Researcher: The target is a SUKH-3 domain containing protein from Hymenobacter.

Target sequence: MIAFAEDVEQALQEAGWYQGRSTDISQYQEVIEREGLPWNRAVHGFLSEFGGLLLHFVRHDGSLTSAHFHALRALGSDDAFWVPEKYAPRLPQHQLCVVGQAYNNQLLLFMDETGAMYGGFEDFLYLIAATGAEAIQAICLDLKFKEL

Starting minibinder: MDIEKLKEEFRQEFKEFDLQERLDFYSNLRKEYRKKYPDPFSKKNFNFFVRAVFSKNPSEPFIPNDGVSLKDFLELFKEALKKFRQ

Modelled complex:
């Protein structure tokens, strides 16, 4: 796992993260699998460490925003079922599972079986990073994502 | 007003926005909608209209009971785009 930038680590720790965090995610897995989304090993590892966290951070324009990894809130969003219907056909990987939301719930976060994190907003699709930890850092540092 | 042509024009405008601009515009549009149409279902109605703009298939049925039409929404969207571009 990468070393987080100081500001990113601070936001994570304020949200309740600590190195080696492992939380019970059986409720996330049970509900997501019942709803027909493909739970995968990368999602399992990611949510075990970061599941349920709510991060607050500042964008480059000074505005305050948030990201969270409460997968059941993400599953309940209007866009969650766009993942298999609208985003999956545009991607080579097919085991795509919601994991959270970013930017005050405007961007849907989902992860494929390789651990890559994507963001979805309406018809727009982004590759955020190759791993969940890198994605958290890219989001918190307001980095530019690759539009797909 | 040719609704489908106008929707396509709006989608083309959004191609020029980066993610941050898209998110900021959406947030501002939601605030303007709620200010102009302050009813208890404004969030649901707003979400319906936004989906209608970005959908190439407009067959999803939802008829807001607050008297706002898709045409009314598209005019609000158009004015918001003009202001955002200034």

Modeller: All structures and binding effects here are predictions from modelled interfaces, not measurements.

Researcher: The first trial makes two swaps in the binder's second helix, Leu19→Met and Leu23→Ala. What happens?

Modeller: They are expected to hurt badly. Leu19 normally rests against target Leu107, Tyr126 and Phe145, and Leu23 against target Tyr103, Gln106 and Phe121. The variant has no reliable placement, perhaps because both greasy anchors change at once.

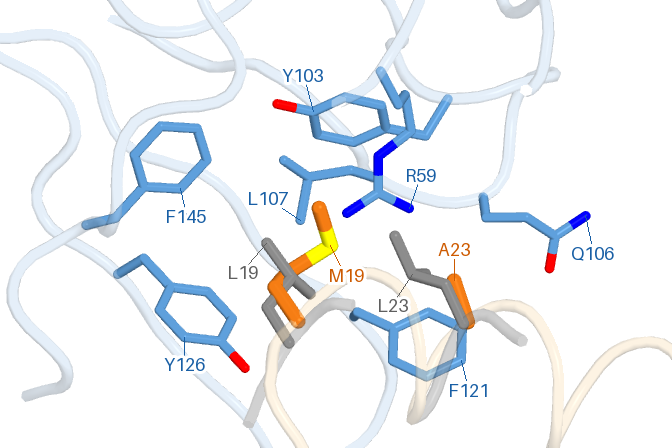
Leu19→Met and Leu23→Ala near target Tyr103, Leu107 and Phe121, with old side chains gray, new ones orange and target residues blue. Here and below, any dashes link polar atoms that lie close in one sampled model; the text goes by what most predictions agree on, which may be fewer bonds.

Researcher: What about Tyr26→Met in that helix, with Arg51→Leu in the third?

Modeller: This pair is expected to hurt. Met26 keeps tyrosine's contact with target Phe121, and Leu51 meets target Trp82, which arginine only grazed. However, binder Leu19 loses target Leu107. Either swap could be responsible.

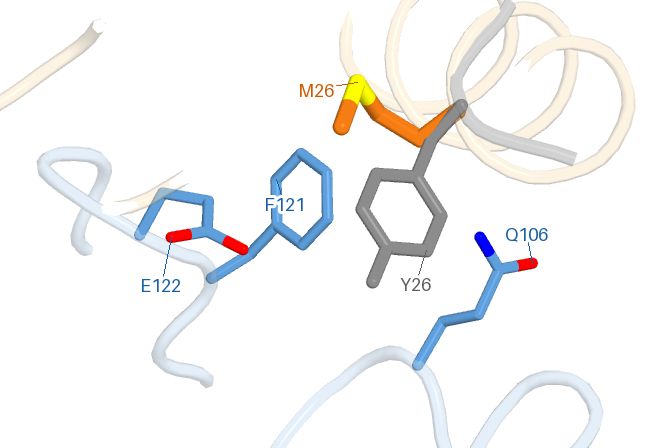
Tyr26→Met beside target Phe121 and Glu122.

Researcher: And Asn47→Lys alone, in the third helix?

Modeller: It is expected to help, and becomes the current lead. Asparagine's hydrogen bond to target Asp78 gives way to a salt bridge with target Asp79, and binder Tyr26 gains a hydrogen bond to target Glu122. A positive charge seems to suit these acidic loops.

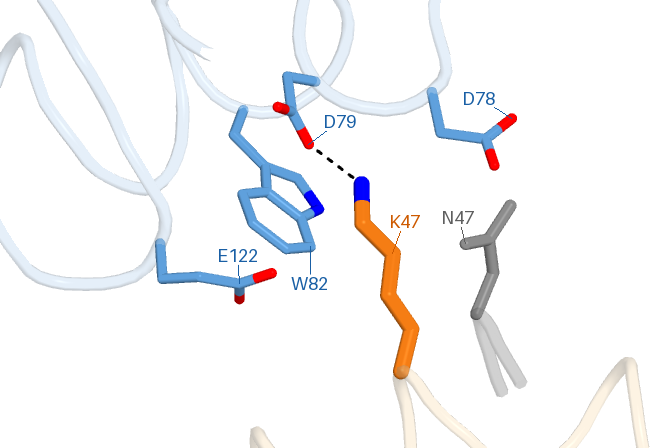
Asn47→Lys near target Asp78, Asp79 and Glu122.

Researcher: On that design, how do Leu23→Lys and Asp24→Trp fare?

Modeller: Expect them to hurt severely. Leu23's packing and Asp24's salt bridge to target Arg59 give way to an uncertain binding pose. Burying lysine among the target's aromatic rings is plausibly costly, though the bulky tryptophan may contribute.

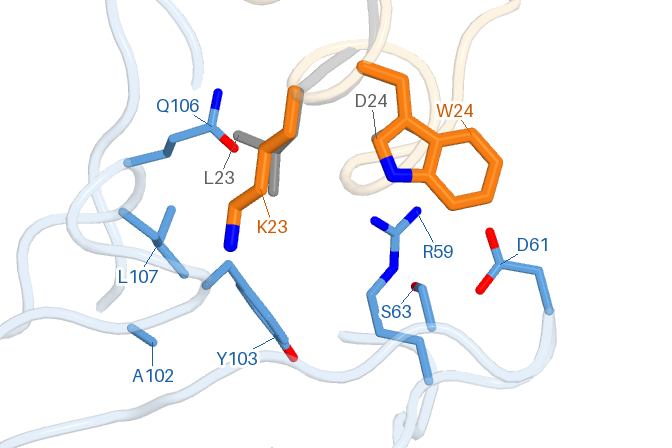
Leu23→Lys and Asp24→Trp laid onto the earlier pose, near target Arg59, Tyr103 and Gln106.

Researcher: What does Arg51→Phe do by itself?

Modeller: It is expected to hurt. In the current lead, Arg51 lies against target Trp82, despite the like charge of target Lys86 nearby. Phenylalanine loses Trp82 and only brushes Lys86, so removing the repulsion apparently doesn't repay the lost contact.

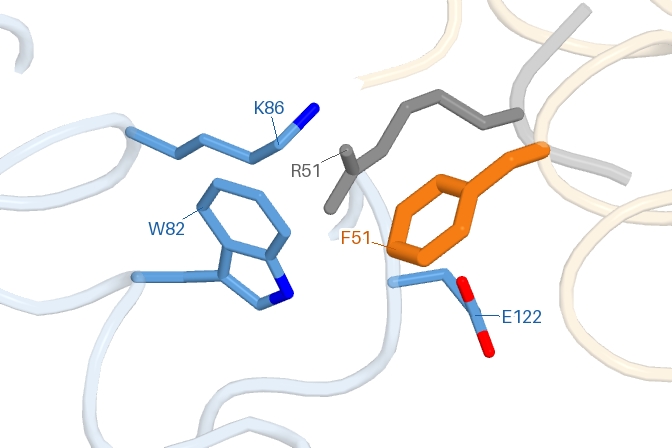
Arg51→Phe near target Trp82 and Lys86.

Researcher: Suppose Arg22→Met, in the second helix, comes with Arg51→Tyr.

Modeller: That is expected to hurt greatly, and no dependable pose emerges. Arg22 leans on target Phe124, hydrogen-bonds to target Tyr126 and forms a salt bridge with target Glu147. Methionine cannot replace those polar links, although disturbing Arg51's contact with target Trp82 may also matter.

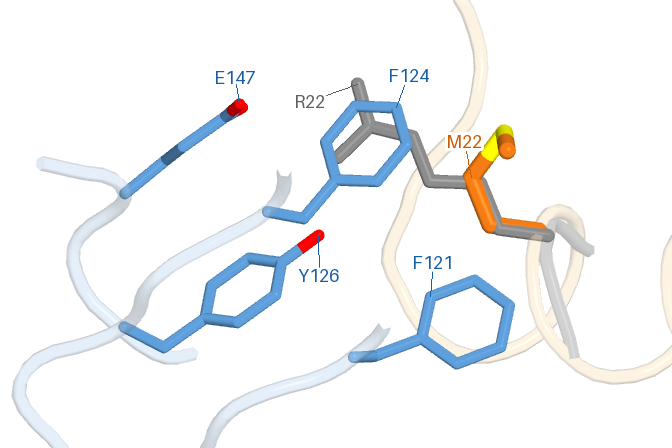
Arg22→Met near target Phe124, Tyr126 and Glu147.

Researcher: How about Gln20→Asp in the second helix and Asn45→Val in the third?

Modeller: Together they are expected to hurt a great deal. Gln20 hydrogen-bonds to target Arg59 and Asp142. Aspartate forms a salt bridge with the first but brings like charge near the second. Position 45 makes no lasting target contact either way, and these contacts don't explain so large a loss.

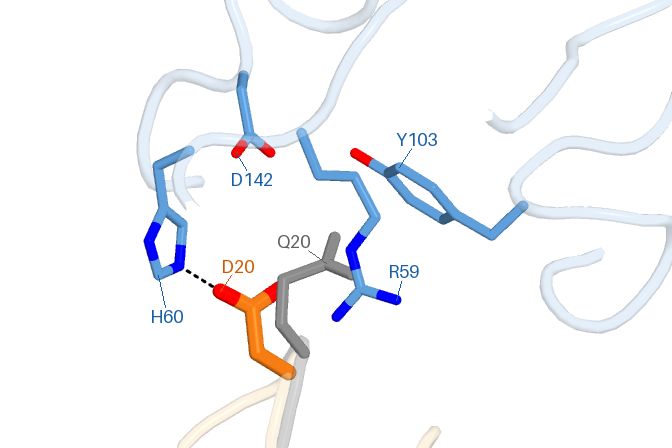
Gln20→Asp near target Arg59 and Asp142.

Researcher: And Leu19→His with Arg22→Met?

Modeller: This trial is expected to hurt heavily, with the binder's placement left uncertain. Histidine puts a polar ring where leucine meets target Leu107, Tyr126 and Phe145, while methionine gives up arginine's bonds to target Tyr126 and Glu147. Both are plausible causes.

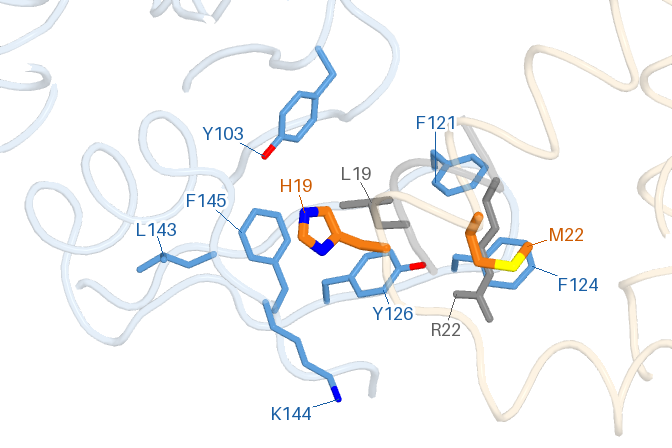
Leu19→His and Arg22→Met near target Phe124, Tyr126 and Phe145.

Researcher: What comes of Tyr26→Arg plus Lys47→Glu?

Modeller: They are expected to hurt. Arg26 keeps target Phe121 and forms a salt bridge with target Glu122. But Glu47 gives up the bridge to target Asp79 and faces like charges on target Asp78 and Glu122, a likely penalty. Binder Leu23 also loses its backbone hydrogen bond to target Gln106.

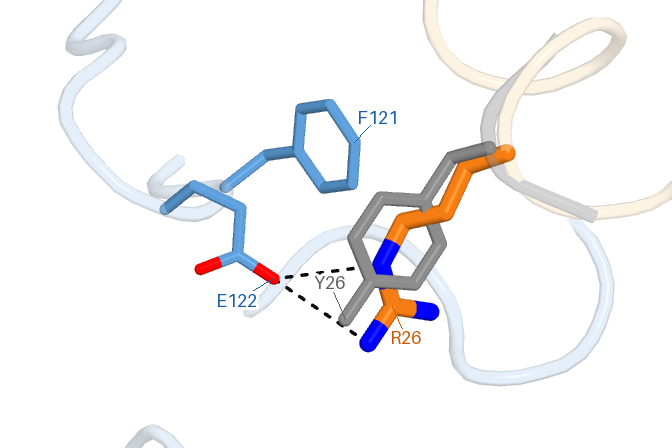
Tyr26→Arg beside target Phe121 and Glu122.

Researcher: What if Leu19→Ala is the only swap?

Modeller: The smaller residue is expected to hurt. Alanine still touches target Tyr126 and Phe145 but cannot reach target Leu107, suggesting that leucine's bulk is useful. Binder Gln20 also shifts its hydrogen bonding from target Arg59 and Asp142 to target Tyr103.

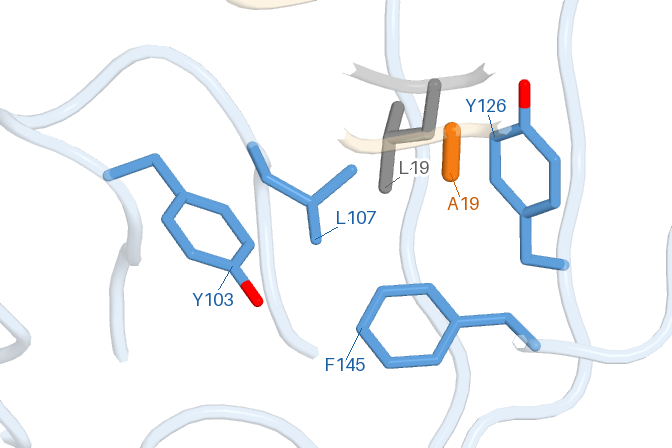
Leu19→Ala near target Leu107, Tyr126 and Phe145.

Researcher: How do Gln20→Arg and Arg22→Glu compare with the current lead?

Modeller: They are expected to hurt sharply, and yield no trustworthy pose. In the old arrangement, Arg20 would face target Arg59 and Glu22 would face target Glu147. Favorable pairings would thus become repulsive at both sites.

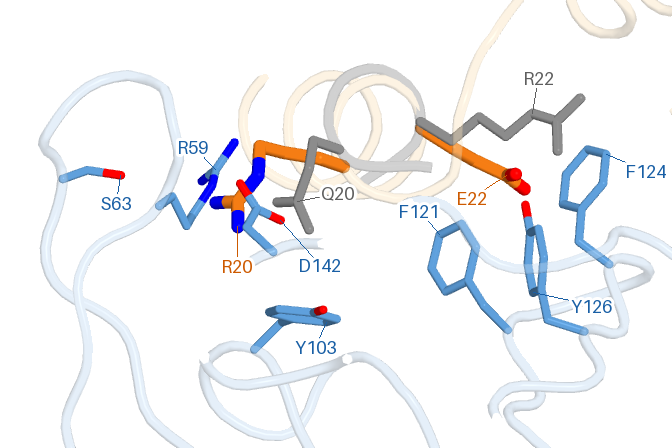
Gln20→Arg and Arg22→Glu laid onto the earlier pose, near target Arg59, Phe124 and Tyr126.

Researcher: What about Phe14→Leu, in the first helix, with Leu23→Met?

Modeller: These are expected to help, and both enter the current lead. Leu14 touches target Phe124 more lightly than phenylalanine did. Met23 retains target Tyr103, Gln106 and Phe121, including the backbone hydrogen bond. Binder Ser27 gains a hydrogen bond to target Gln106, and binder Phe54 settles against target Asp123 and Phe124. Flexible methionine may improve the fit, but neither swap is isolated.

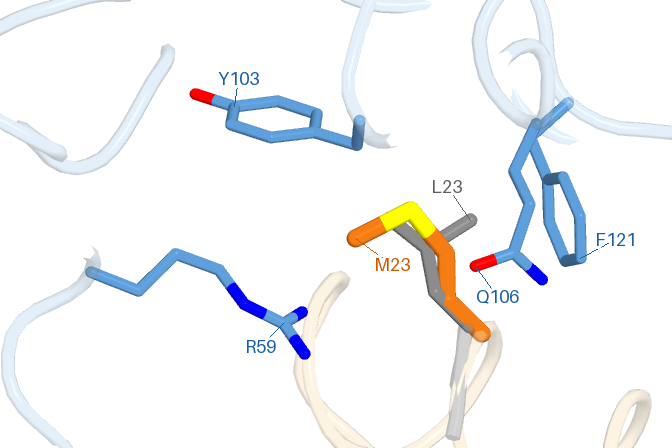
Leu23→Met among target Tyr103, Gln106 and Phe121.

Researcher: From there, what follows from Gln20→Gly and Arg22→Ile?

Modeller: The pair is expected to hurt substantially. Gly20 all but loses target Arg59, and glycine can destabilize a helix. Ile22 keeps target Phe121 and Phe124 but drops the bonds to target Tyr126 and Glu147. Binder Met23 and Ser27 also lose their hydrogen bonds to target Gln106.

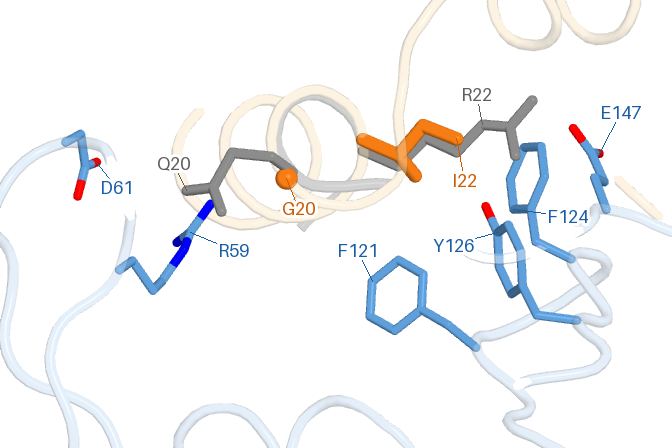
Gln20→Gly and Arg22→Ile near target Arg59, Tyr126 and Glu147.

Researcher: And Tyr26→Phe, with Asp66→Val in a binder loop?

Modeller: They are expected to help, so both join the current lead. Phe26 stays on target Phe121 but leaves target Glu122, and binder Ser27 loses its hydrogen bond to target Gln106. Neither residue at 66 steadily touches the target. Shedding a partly buried hydroxyl might be favorable, but the contacts don't account for the gain.

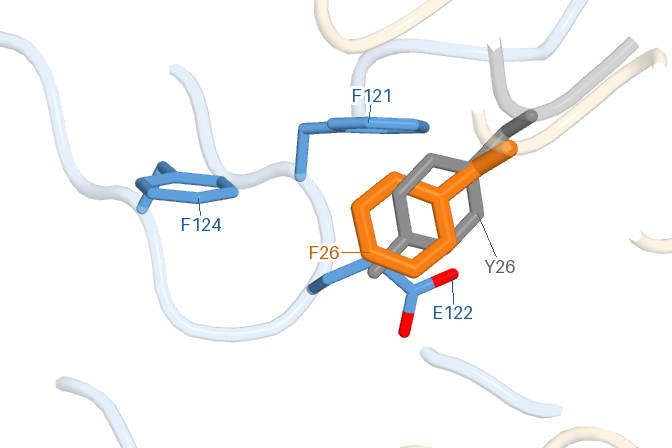
Tyr26→Phe near target Phe121, Glu122 and Phe124.

Researcher: What happens with Leu14→Phe and Arg22→Leu?

Modeller: Expect this to hurt badly. Position 14 contacts target Phe124 either way. Leu22 retains target Phe121 and Phe124 but loses target Tyr126 and Glu147, and binder Met23 loses its backbone bond to target Gln106. Since earlier leads tolerate Phe14, losing arginine's polar links is the likelier cause.

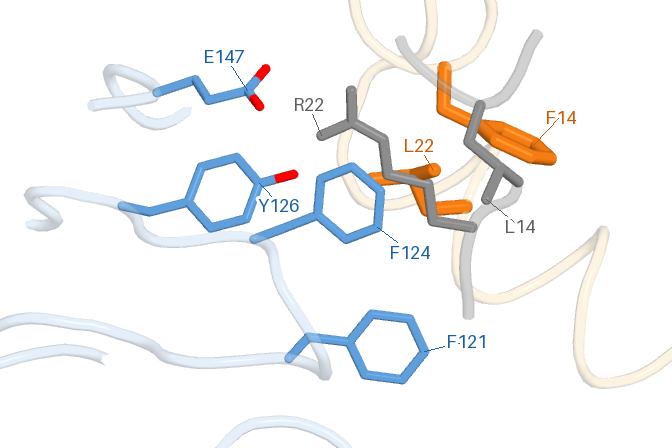
Leu14→Phe and Arg22→Leu near target Phe124, Tyr126 and Glu147.

Researcher: How about Asp24→Lys, with Lys71→Glu in the fourth helix?

Modeller: They are expected to make little difference. By now Asp24 has no persistent target contact, nor does Lys71, and their replacements gain none. That probably explains why both charge reversals are tolerated.

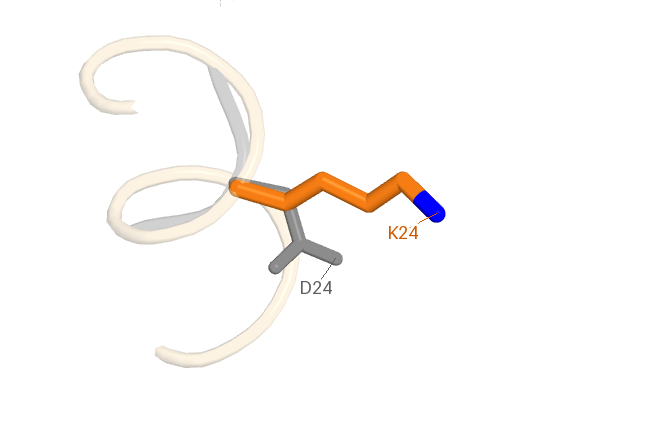
Asp24→Lys, with no target residue close enough to be drawn.

Researcher: And Gln20→Asp with Ser27→Asn, both in the second helix?

Modeller: This is expected neither to help nor to hurt, and is not kept. Asp20 trades packing on target Arg59 for a salt bridge, but sits near the like-charged target Asp142. Asn27 hydrogen-bonds to target Gln106, which serine only skimmed. Binder Asp18 and Phe54 gain contacts, while binder Val50 loses target Glu122, so the changes may cancel.

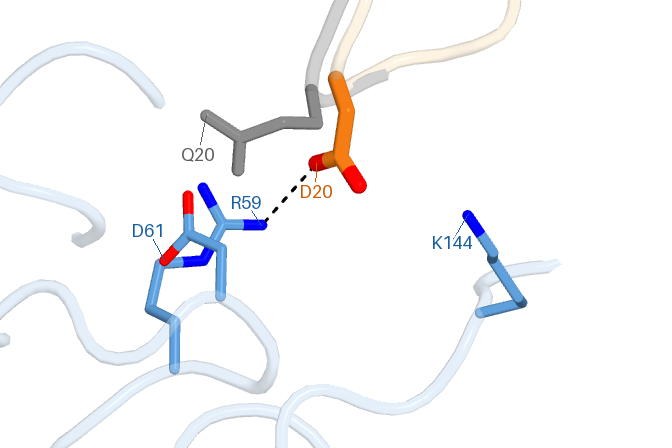
Gln20→Asp near target Arg59, Asp61 and Lys144.

Researcher: What about Lys71→Glu alone?

Modeller: No real change is expected. Neither side chain engages the target, so the charge here seems unimportant.

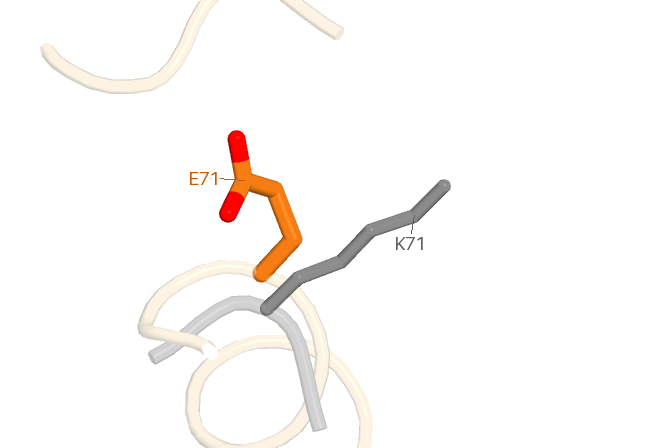
Lys71→Glu, with no target residue near enough to be shown.

Researcher: And Gln20→Asp together with Lys71→Glu?

Modeller: Predicted binding stays about level, and the current lead stands. Asp20 again bridges to target Arg59, binder Met23 loses its backbone bond to target Gln106, and position 71 stays clear. Aspartate thus looks tolerable, hinting that its earlier large loss came from Asn45→Val or from that design's other differences.

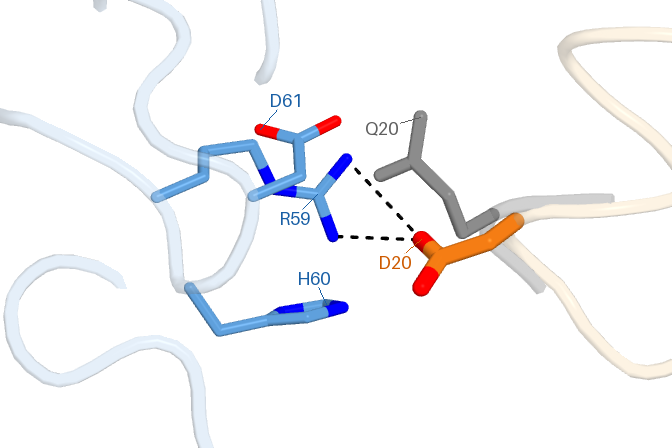
Gln20→Asp near target Arg59, His60 and Asp61.

Researcher: Which design comes out best overall?

Modeller: The one carrying Phe14→Leu, Leu23→Met, Tyr26→Phe, Asn47→Lys and Asp66→Val. It is predicted to bind far better than the start, with a confidently modelled interface.

Final sequence: MDIEKLKEEFRQELKEFDLQERMDFFSNLRKEYRKKYPDPFSKKNFKFFVRAVFSKNPSEPFIPNVGVSLKDFLELFKEALKKFRQ

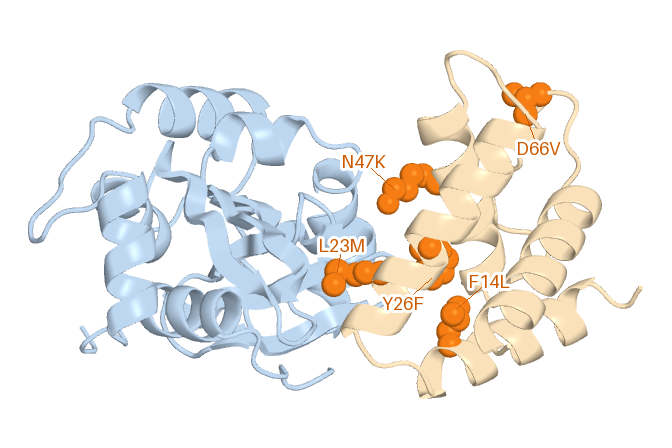
The final complex, with the target pale blue, the binder pale orange and side chains that differ from the start as orange spheres.

Researcher: What does this target want from a binder?

Modeller: The predictions favor a largely hydrophobic second helix against the target's aromatic strands. Binder Leu19 reaches target Leu107, Tyr126 and Phe145, Met23 fits among target Tyr103, Gln106 and Phe121, and Phe26 rests on target Phe121. Binder Leu14 and Phe54 add packing on target Phe124.

They also favor two positive charges: binder Arg22, linking target Tyr126 and Glu147, and binder Lys47, pairing with target Asp79 and Glu122. Every variant replacing Arg22 is expected to hurt greatly, though each carries a second swap. Arginine is also preferred at binder position 51, while 20 accepts glutamine or aspartate beside target Arg59, and 24 and 71 tolerate charge reversal in the final design.

The predictions argue against shrinking Leu19 or putting phenylalanine at 51. With less certainty, since the swaps come in pairs, they also discourage small or charged residues at 23, glycine or arginine at 20, and negative charge at 22 or 47.